# A nanobody against a cyanobacterial transposase

Our target is a transposase from Cyanophyceae, or possibly one domain of it: MSEATLSISITELIPMLTAIAERNWEKFKEVEKQFVTKHGVEAWEEFFAFRLKPALDKDSDRWLLIQWCSQGIKSIKTVA

Our starting binder is this nanobody: QLQLVESGGGLVQAGGSMRLSCAASGTDSDYSFGWHRQAPGKQRELVARIAKDITIYDDSVKGRFTISRDNTKNTVYLQMNSLKVEDTAVYYCAAYDPRQGFWFPRAAYWGQGTQVTVSS

Predicted complex (target, then binder):
Amino acid sequence: MSEATLSISITELIPMLTAIAERNWEKFKEVEKQFVTKHGVEAWEEFFAFRLKPALDKDSDRWLLIQWCSQGIKSIKTVA
Amino acid sequence: QLQLVESGGGLVQAGGSMRLSCAASGTDSDYSFGWHRQAPGKQRELVARIAKDITIYDDSVKGRFTISRDNTKNTVYLQMNSLKVEDTAVYYCAAYDPRQGFWFPRAAYWGQGTQVTVSS
């Protein structure tokens, strides 16, 4: 992994982790979209696999997957 | 590159059960999977989704349908119980690639579909 890729990972990681910590799905989507717009999909692939995913605790990882999997479903009951 | 092949559809009486299978083959990736359906004259709708141990269902099928994944066979299942005439549709398996970004709402890959017909 190049030093430029490592620097990009550090710079972009904090806003994404912040949005996840806040459980703010809309903010996370915007920051991710900005990342992909700025760096491209291939950079996102490396960043997700080697920087973002390893930095998530179990609860945050689960929360993210729930948001991702809920997209496109018209009617979901809120779980108490 | 991922290929999805559905099987298990057919004719069943209302109140019956059926299991659909979606065999996934291709590149090694951490995809999420979903089952969509399209009834005649209607838009395709997502009814169930799975990633790891997370399962999410549309209210119209919750409690009746169960999505599951067998990682050793790289196969996704949809167990459909208490079937209703309104469940009649072509059912499609879809795969979502997290490397395209979590904000990206569209499936990366689709199967060809399998017909489920529920008669009264």

The site is mostly helical, with an aromatic patch around Trp68, charged neighbors, and a loop from Gln71 to Ile76. Numbering runs sequentially along each chain, not by an antibody scheme. Changes are always the binder's, and three-letter names mean target residues unless I say otherwise. Every structure and effect on binding here is computed rather than measured.

## Trp68 and its neighbors

We compare each design with the baseline, the best so far. Let's begin in CDR3 by changing proline 98, which rests against Trp68, to methionine. Predicted binding is far weaker. No reliable pose emerges; perhaps this version of the loop needs proline's rigidity.

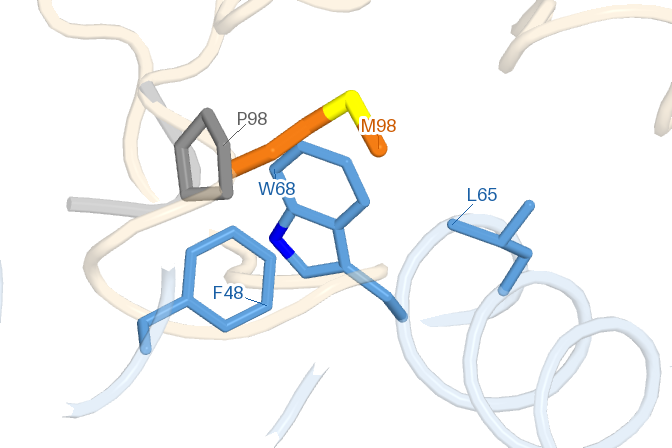
Proline 98 to methionine is overlaid on the baseline pose near Trp68, with the old side chain gray, the new orange and target residues blue. Each close-up shows one of several predicted models, with close polar atoms joined by dashes; the text follows the consensus of the predictions, so the two can differ.

Now change arginine 49, isoleucine 56 and aspartate 58 to tyrosine, and tyrosine 96 to phenylalanine. The arginine hydrogen-bonds to Trp68's backbone, residues 56 and 58 meet Ile73, and residue 96 meets Trp68. This ranks far worse. The pose is uncertain, but three new rings may crowd CDR2.

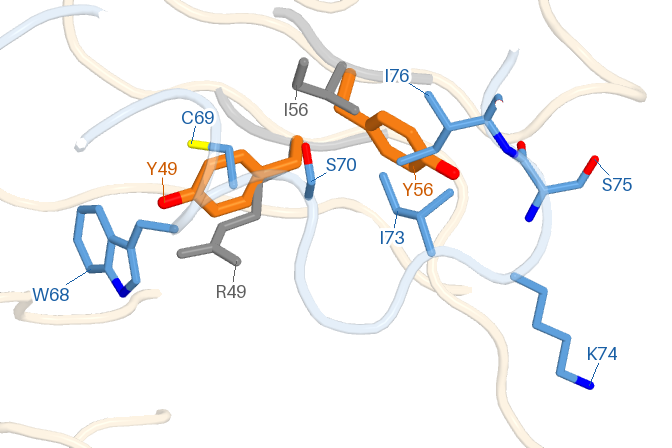
Isoleucine 56 and arginine 49 to tyrosine, overlaid near Cys69 and Ile73.

What about arginine 49 to phenylalanine alone, where it touches Cys69 and Trp68's backbone? The calculation strongly disfavors it and finds no dependable pose. Phenylalanine's ring cannot donate arginine's hydrogen bond, a plausible cause.

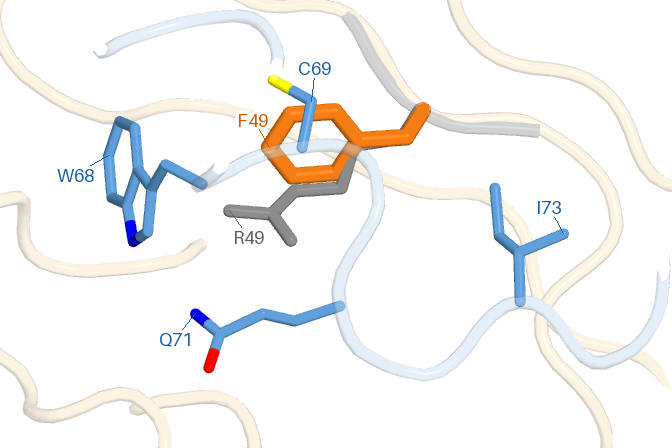
Arginine 49 to phenylalanine, overlaid near Trp68 and Cys69.

## Glu32 and the aromatic patch

Next comes tryptophan 103 to aspartate, replacing a ring that lies along Lys29, Glu32 and Lys33. It ranks better and becomes the baseline. The aspartate only grazes Glu32 and Gln71, but binder Phe104 now reaches Gln71, and binder Arg106 forms a salt bridge with Glu32. The gain may therefore come from its neighbors resettling.

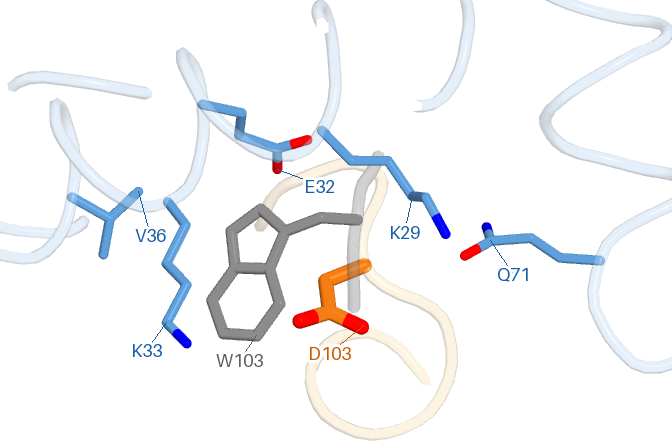
Tryptophan 103 to aspartate, beside Lys29, Glu32 and Lys33.

From there, take arginine 49 to alanine, aspartate 97 to threonine, glutamine 100 to tyrosine and phenylalanine 104 to leucine. Residue 49 bonds to Trp68, 97 brushes it, 100 bonds to Glu45, and 104 meets Gln71. The design greatly underperforms in silico, without a convincing pose. Losing the arginine could be enough.

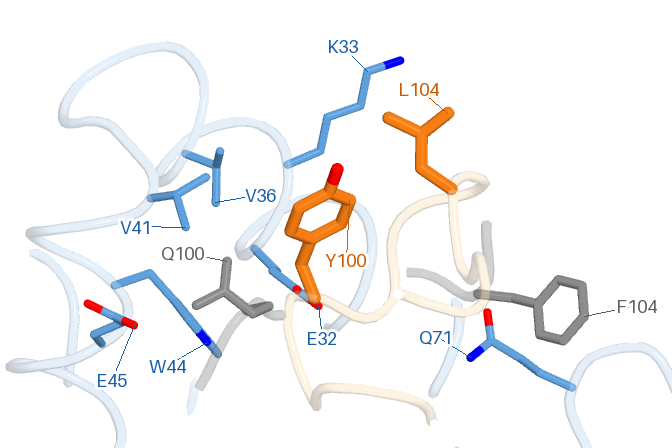
Glutamine 100 to tyrosine and phenylalanine 104 to leucine, overlaid near Glu45 and Gln71.

Consider serine 32 to tyrosine, aspartate 58 to valine, phenylalanine 102 to glutamate and arginine 106 to asparagine. These touch, respectively, Trp68, the target loop, a hydrophobic pocket including Trp25, Phe28 and Phe48, and Glu32. Predicted binding is much weaker. Placement is unreliable, though burying a charge in that pocket would probably be costly.

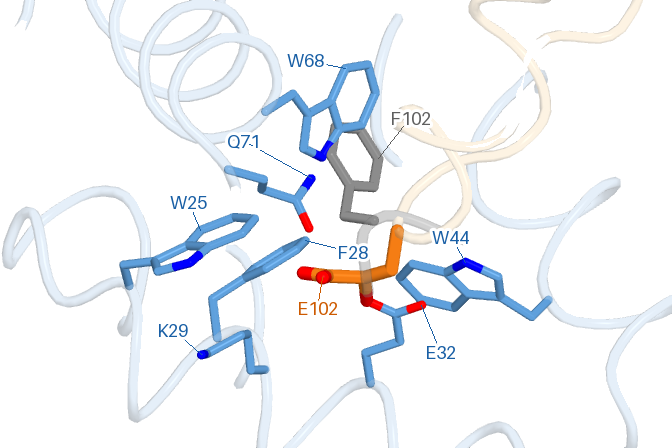
Phenylalanine 102 to glutamate, with Trp25, Phe28 and Trp44.

Another design changes arginine 49 to aspartate, isoleucine 54 to glutamine, tyrosine 96 to tryptophan and phenylalanine 102 to methionine. The isoleucine sits against Arg62, Leu65 and Ile66; the others contact Trp68. It ranks far worse, with no clear pose. Aspartate may clash electrostatically with the backbone oxygen that suits arginine.

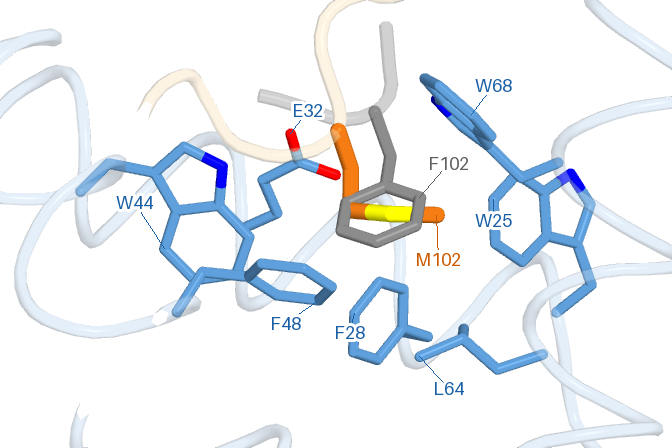
Phenylalanine 102 to methionine, with Phe28, Phe48 and Leu64.

Now try arginine 49 to alanine, isoleucine 54 to tryptophan, proline 98 to tyrosine and aspartate 103 to glutamine. The first two grip Trp68's helix, the proline meets Trp44, Phe48 and Trp68, and the aspartate skims Glu32. This is heavily disfavored by the calculation. Without a trustworthy pose, I can only suspect the missing arginine and added bulk.

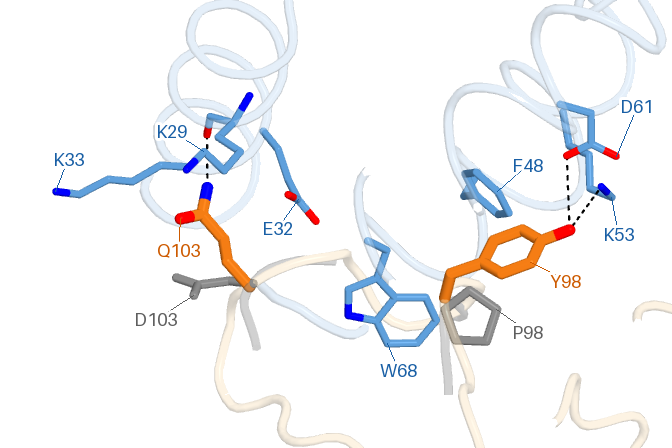
Proline 98 to tyrosine and aspartate 103 to glutamine, with Trp68 and Glu32.

We turn to aspartate 30 to isoleucine, isoleucine 50 to leucine, proline 98 to valine and arginine 106 to tyrosine. The first two lightly touch Trp68 and Cys69 respectively, the proline meets the aromatic patch, and the arginine pairs with Glu32. Predicted binding is far weaker, the pose unresolved. Altered loop shape or the missing salt bridge could contribute.

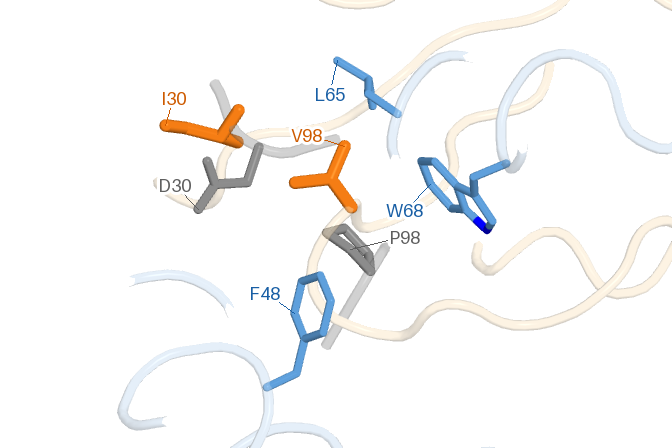
Proline 98 to valine and aspartate 30 to isoleucine, with Phe48 and Trp68.

Take arginine 49 to glutamate, aspartate 58 to serine, arginine 99 to asparagine and glutamine 100 to leucine. The first pair hydrogen-bond to target backbone, while the second contact Glu45. The design ranks much worse and cannot be placed reliably, possibly because several polar contacts go at once.

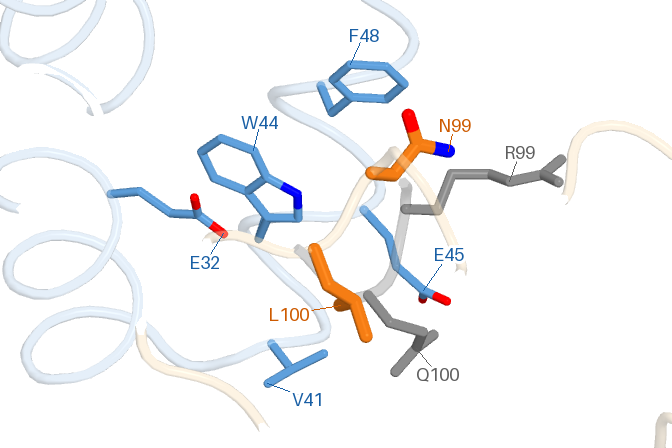
Arginine 99 to asparagine and glutamine 100 to leucine, overlaid near Glu45 and Phe48.

Then come aspartate 30 to serine, isoleucine 56 to alanine, phenylalanine 102 to leucine and aspartate 103 to glutamate. Both aspartates are peripheral, whereas residue 56 covers Cys69, Ile73 and Ile76, and 102 fills the pocket. The calculation strongly disfavors this set. No firm pose results; smaller side chains may leave both hydrophobic surfaces poorly covered.

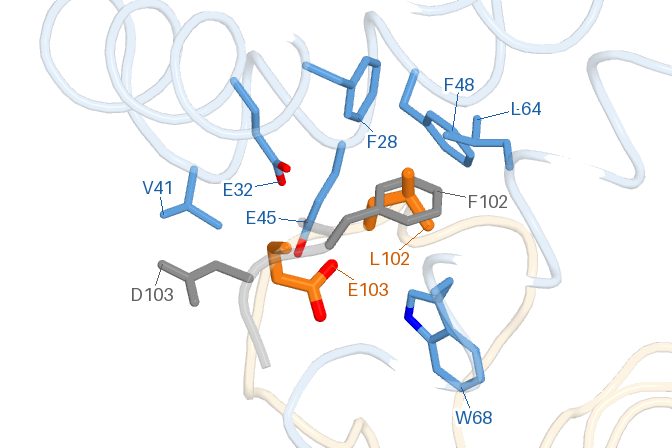
Phenylalanine 102 to leucine and aspartate 103 to glutamate, with Phe28 and Glu32.

## Around Trp44, Phe48 and Cys69

Now change serine 32 to alanine, proline 98 to methionine, glutamine 100 to lysine and glycine 101 to arginine. The serine touches Trp68, the proline's backbone bonds to Trp44, the glutamine bonds to Glu45, and the glycine makes only glancing contacts. Predicted binding is stronger, so all four carry forward.

The pose shifts. Binder Arg101 takes over the backbone bond to Trp44 and lies against Phe48 and Trp68. The methionine meets Trp68, the alanine grazes it, and the lysine meets Glu45. Binder Arg49 switches to the backbones of Cys69 and Gln71, while binder Lys52 loses its salt bridge with Asp61. The new arginine may cover proline's former role, making methionine tolerable, but no design isolates that.

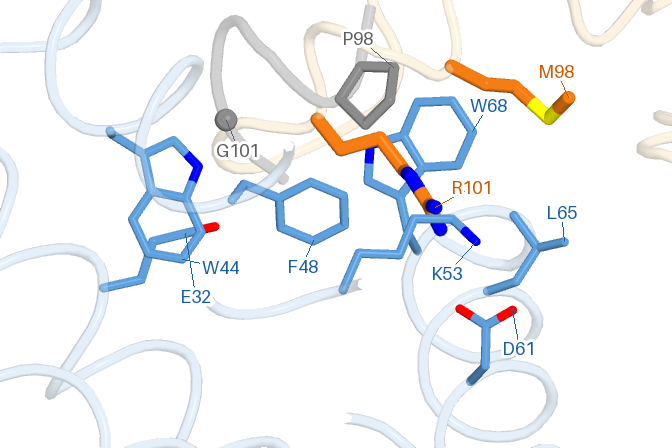
Glycine 101 to arginine and proline 98 to methionine, with Trp44, Phe48 and Trp68.

On this baseline, try aspartate 53 to asparagine, tyrosine 57 to arginine, arginine 101 to tyrosine and proline 105 to methionine. In order, they pair with Arg62, brush Ile73, bond to Trp44, and touch Trp68 and Gln71. This ranks far worse. The new tyrosine reaches Phe48, Leu64 and Trp68, but the Trp44 bond and Arg62 salt bridge disappear, which may explain the drop.

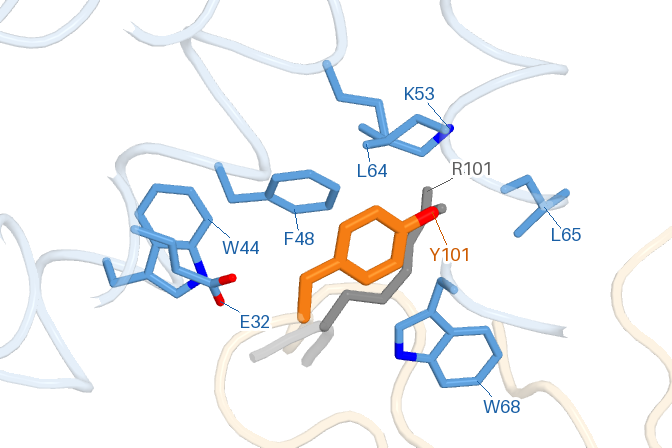
Arginine 101 to tyrosine, with Phe48, Leu64 and Trp68.

Next are alanine 51 to tyrosine, isoleucine 56 to leucine, tyrosine 96 to glutamine and arginine 101 to serine. Their respective partners include Leu65, Cys69, Trp68 (faintly) and Phe48. The design underperforms badly in silico, leaving no credible pose. Serine is probably too short to span the aromatic patch.

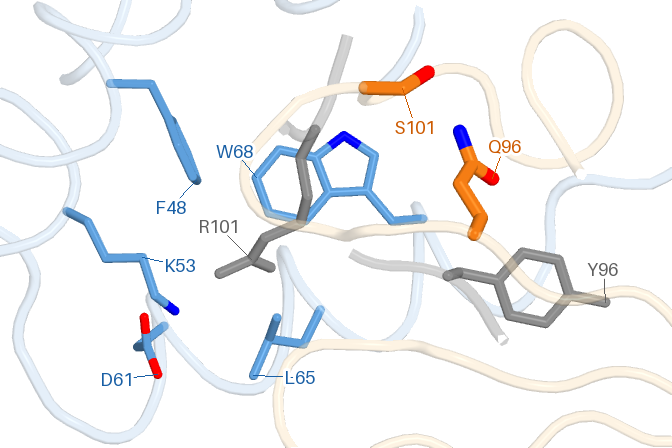
Arginine 101 to serine and tyrosine 96 to glutamine, with Phe48 and Trp68.

Consider alanine 32 to leucine, isoleucine 56 to tyrosine, aspartate 58 to threonine and phenylalanine 102 to valine. Residues 32 and 58 hardly engage, 56 covers Cys69, Ser70 and Ile73, and 102 now meets Glu32, Val36, Val41 and Trp44. Predicted binding is much weaker. In a shifted pose, the tyrosine misses Ile73 and the valine reaches only Trp44 and Glu45, suggesting poorer hydrophobic coverage.

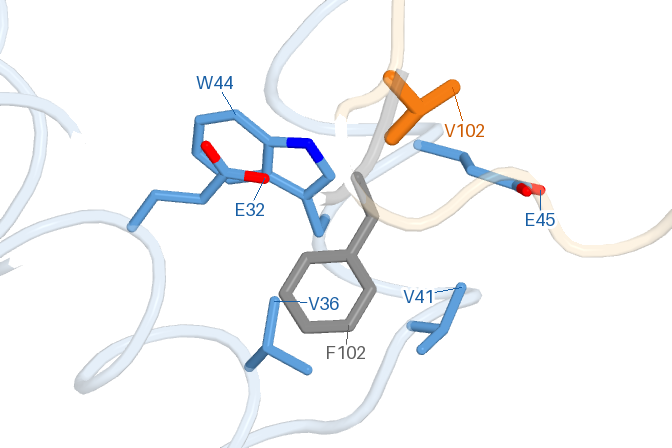
Phenylalanine 102 to valine, with Val41, Trp44 and Glu45.

Suppose we change isoleucine 56 and lysine 100 to tyrosine, and methionine 98 and phenylalanine 104 to tryptophan. Their contacts include Ile73, Glu45, Trp68 and Gln71, respectively. This ranks far worse. The pose moves, residue 56 again loses Ile73, residue 104 meets Val79, and hydrogen bonds to Gln71 and Trp44 vanish. The bigger rings may displace the binder.

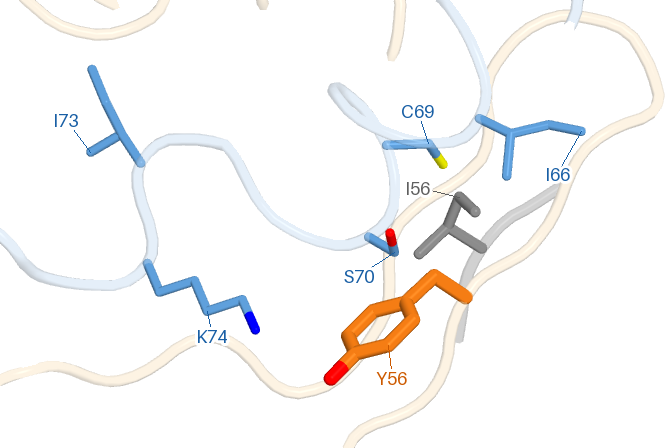
Isoleucine 56 to tyrosine, with Cys69, Ser70 and Ile73.

## The charged rim and CDR3

Now take lysine 52 to glutamate, isoleucine 56 to valine, aspartate 103 to tryptophan and arginine 106 to glutamate. The lysine touches Leu65 near Lys53, and the isoleucine covers Cys69, Ser70 and Ile73. The aspartate pairs with Lys29 but sits near Glu32, and the arginine has no lasting partner. The calculation favors this design, making it the baseline.

The valine keeps isoleucine's contacts, residue 52 keeps Leu65, and the tryptophan spreads across Trp25, Lys29, Glu32 and Lys33. Relieving like-charge repulsion at 52 and 103 may help, though the credit cannot be divided. Notice that removing this tryptophan helps in the starting design, so its value probably depends on the surrounding loop.

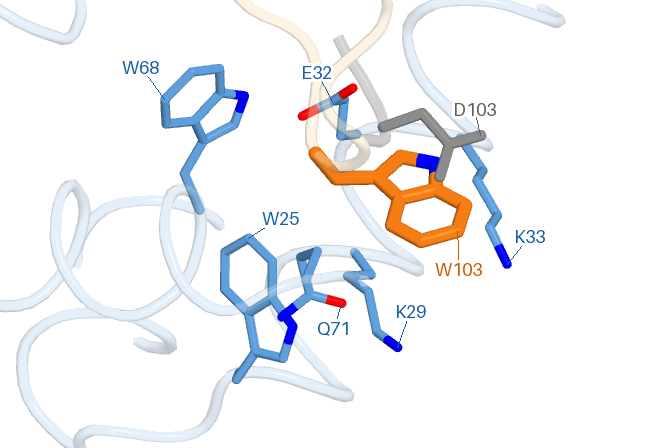
Aspartate 103 to tryptophan, with Trp25, Lys29, Glu32 and Lys33.

Alanine 107 to proline changes a residue with no stable target contact. It ranks about the same, so the baseline stays. The proline also lacks a partner, probably why it matters little.

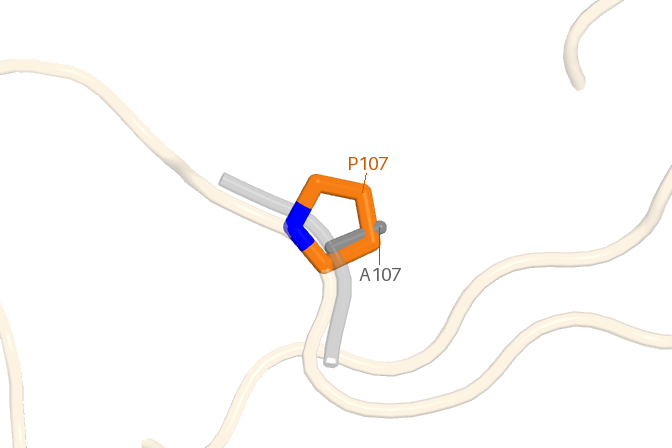
Alanine 107 to proline, with no target residue close enough to draw.

Then try isoleucine 54 to valine, arginine 101 to phenylalanine, phenylalanine 102 to leucine and proline 105 to aspartate. Their partners include Arg62, Trp44, Val41 and Trp68, respectively. Predicted binding is far weaker. The valine loses Arg62, residue 101 keeps only Trp68, the leucine meets Phe28, Trp44 and Phe48, and the aspartate disengages. Together these suggest a looser fit.

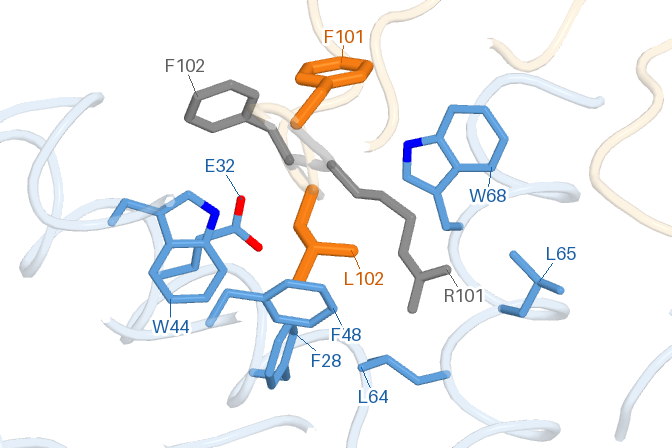
Phenylalanine 102 to leucine and arginine 101 to phenylalanine, with Trp44, Phe48 and Trp68.

## The whole interface

The best design carries binder residues Ala32, Glu52, Val56, Met98, Lys100, Arg101 and Glu106, with its original Trp103 restored. It ranks far better than the start, and its interface is confidently predicted.

Here is its sequence: QLQLVESGGGLVQAGGSMRLSCAASGTDSDYAFGWHRQAPGKQRELVARIAEDITVYDDSVKGRFTISRDNTKNTVYLQMNSLKVEDTAVYYCAAYDMRKRFWFPEAAYWGQGTQVTVSS

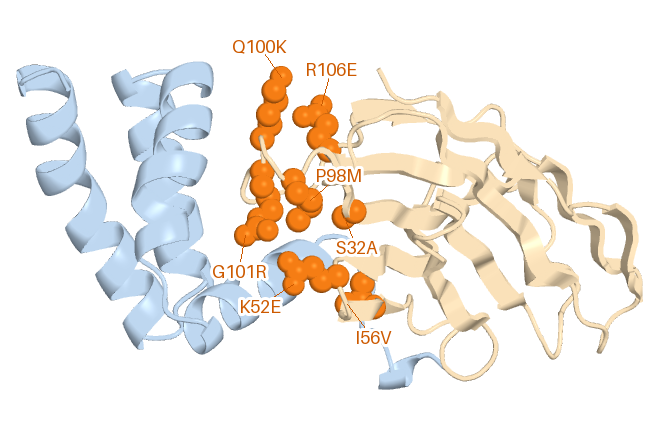
The whole complex shows the target pale blue, the binder pale orange, and side chains differing from the start as orange spheres.

So what does this target want? In CDR2, the predictions favor binder Arg49 bonding to target backbone, an acid at 53 facing Arg62, and branched aliphatic side chains at 54 and 56 around Cys69. In CDR3, they favor binder Met98, Arg101 and Pro105 around the target's Trp68, with phenylalanine at 102 and, in this loop, tryptophan at 103 along Lys29 and Glu32.

They disfavor designs that replace binder Arg49 or Phe102, put tyrosine at 56, or exchange proline 98 for methionine on its own. Most of this evidence comes from combined changes, so treat these preferences as a set that depends on the modelled pose.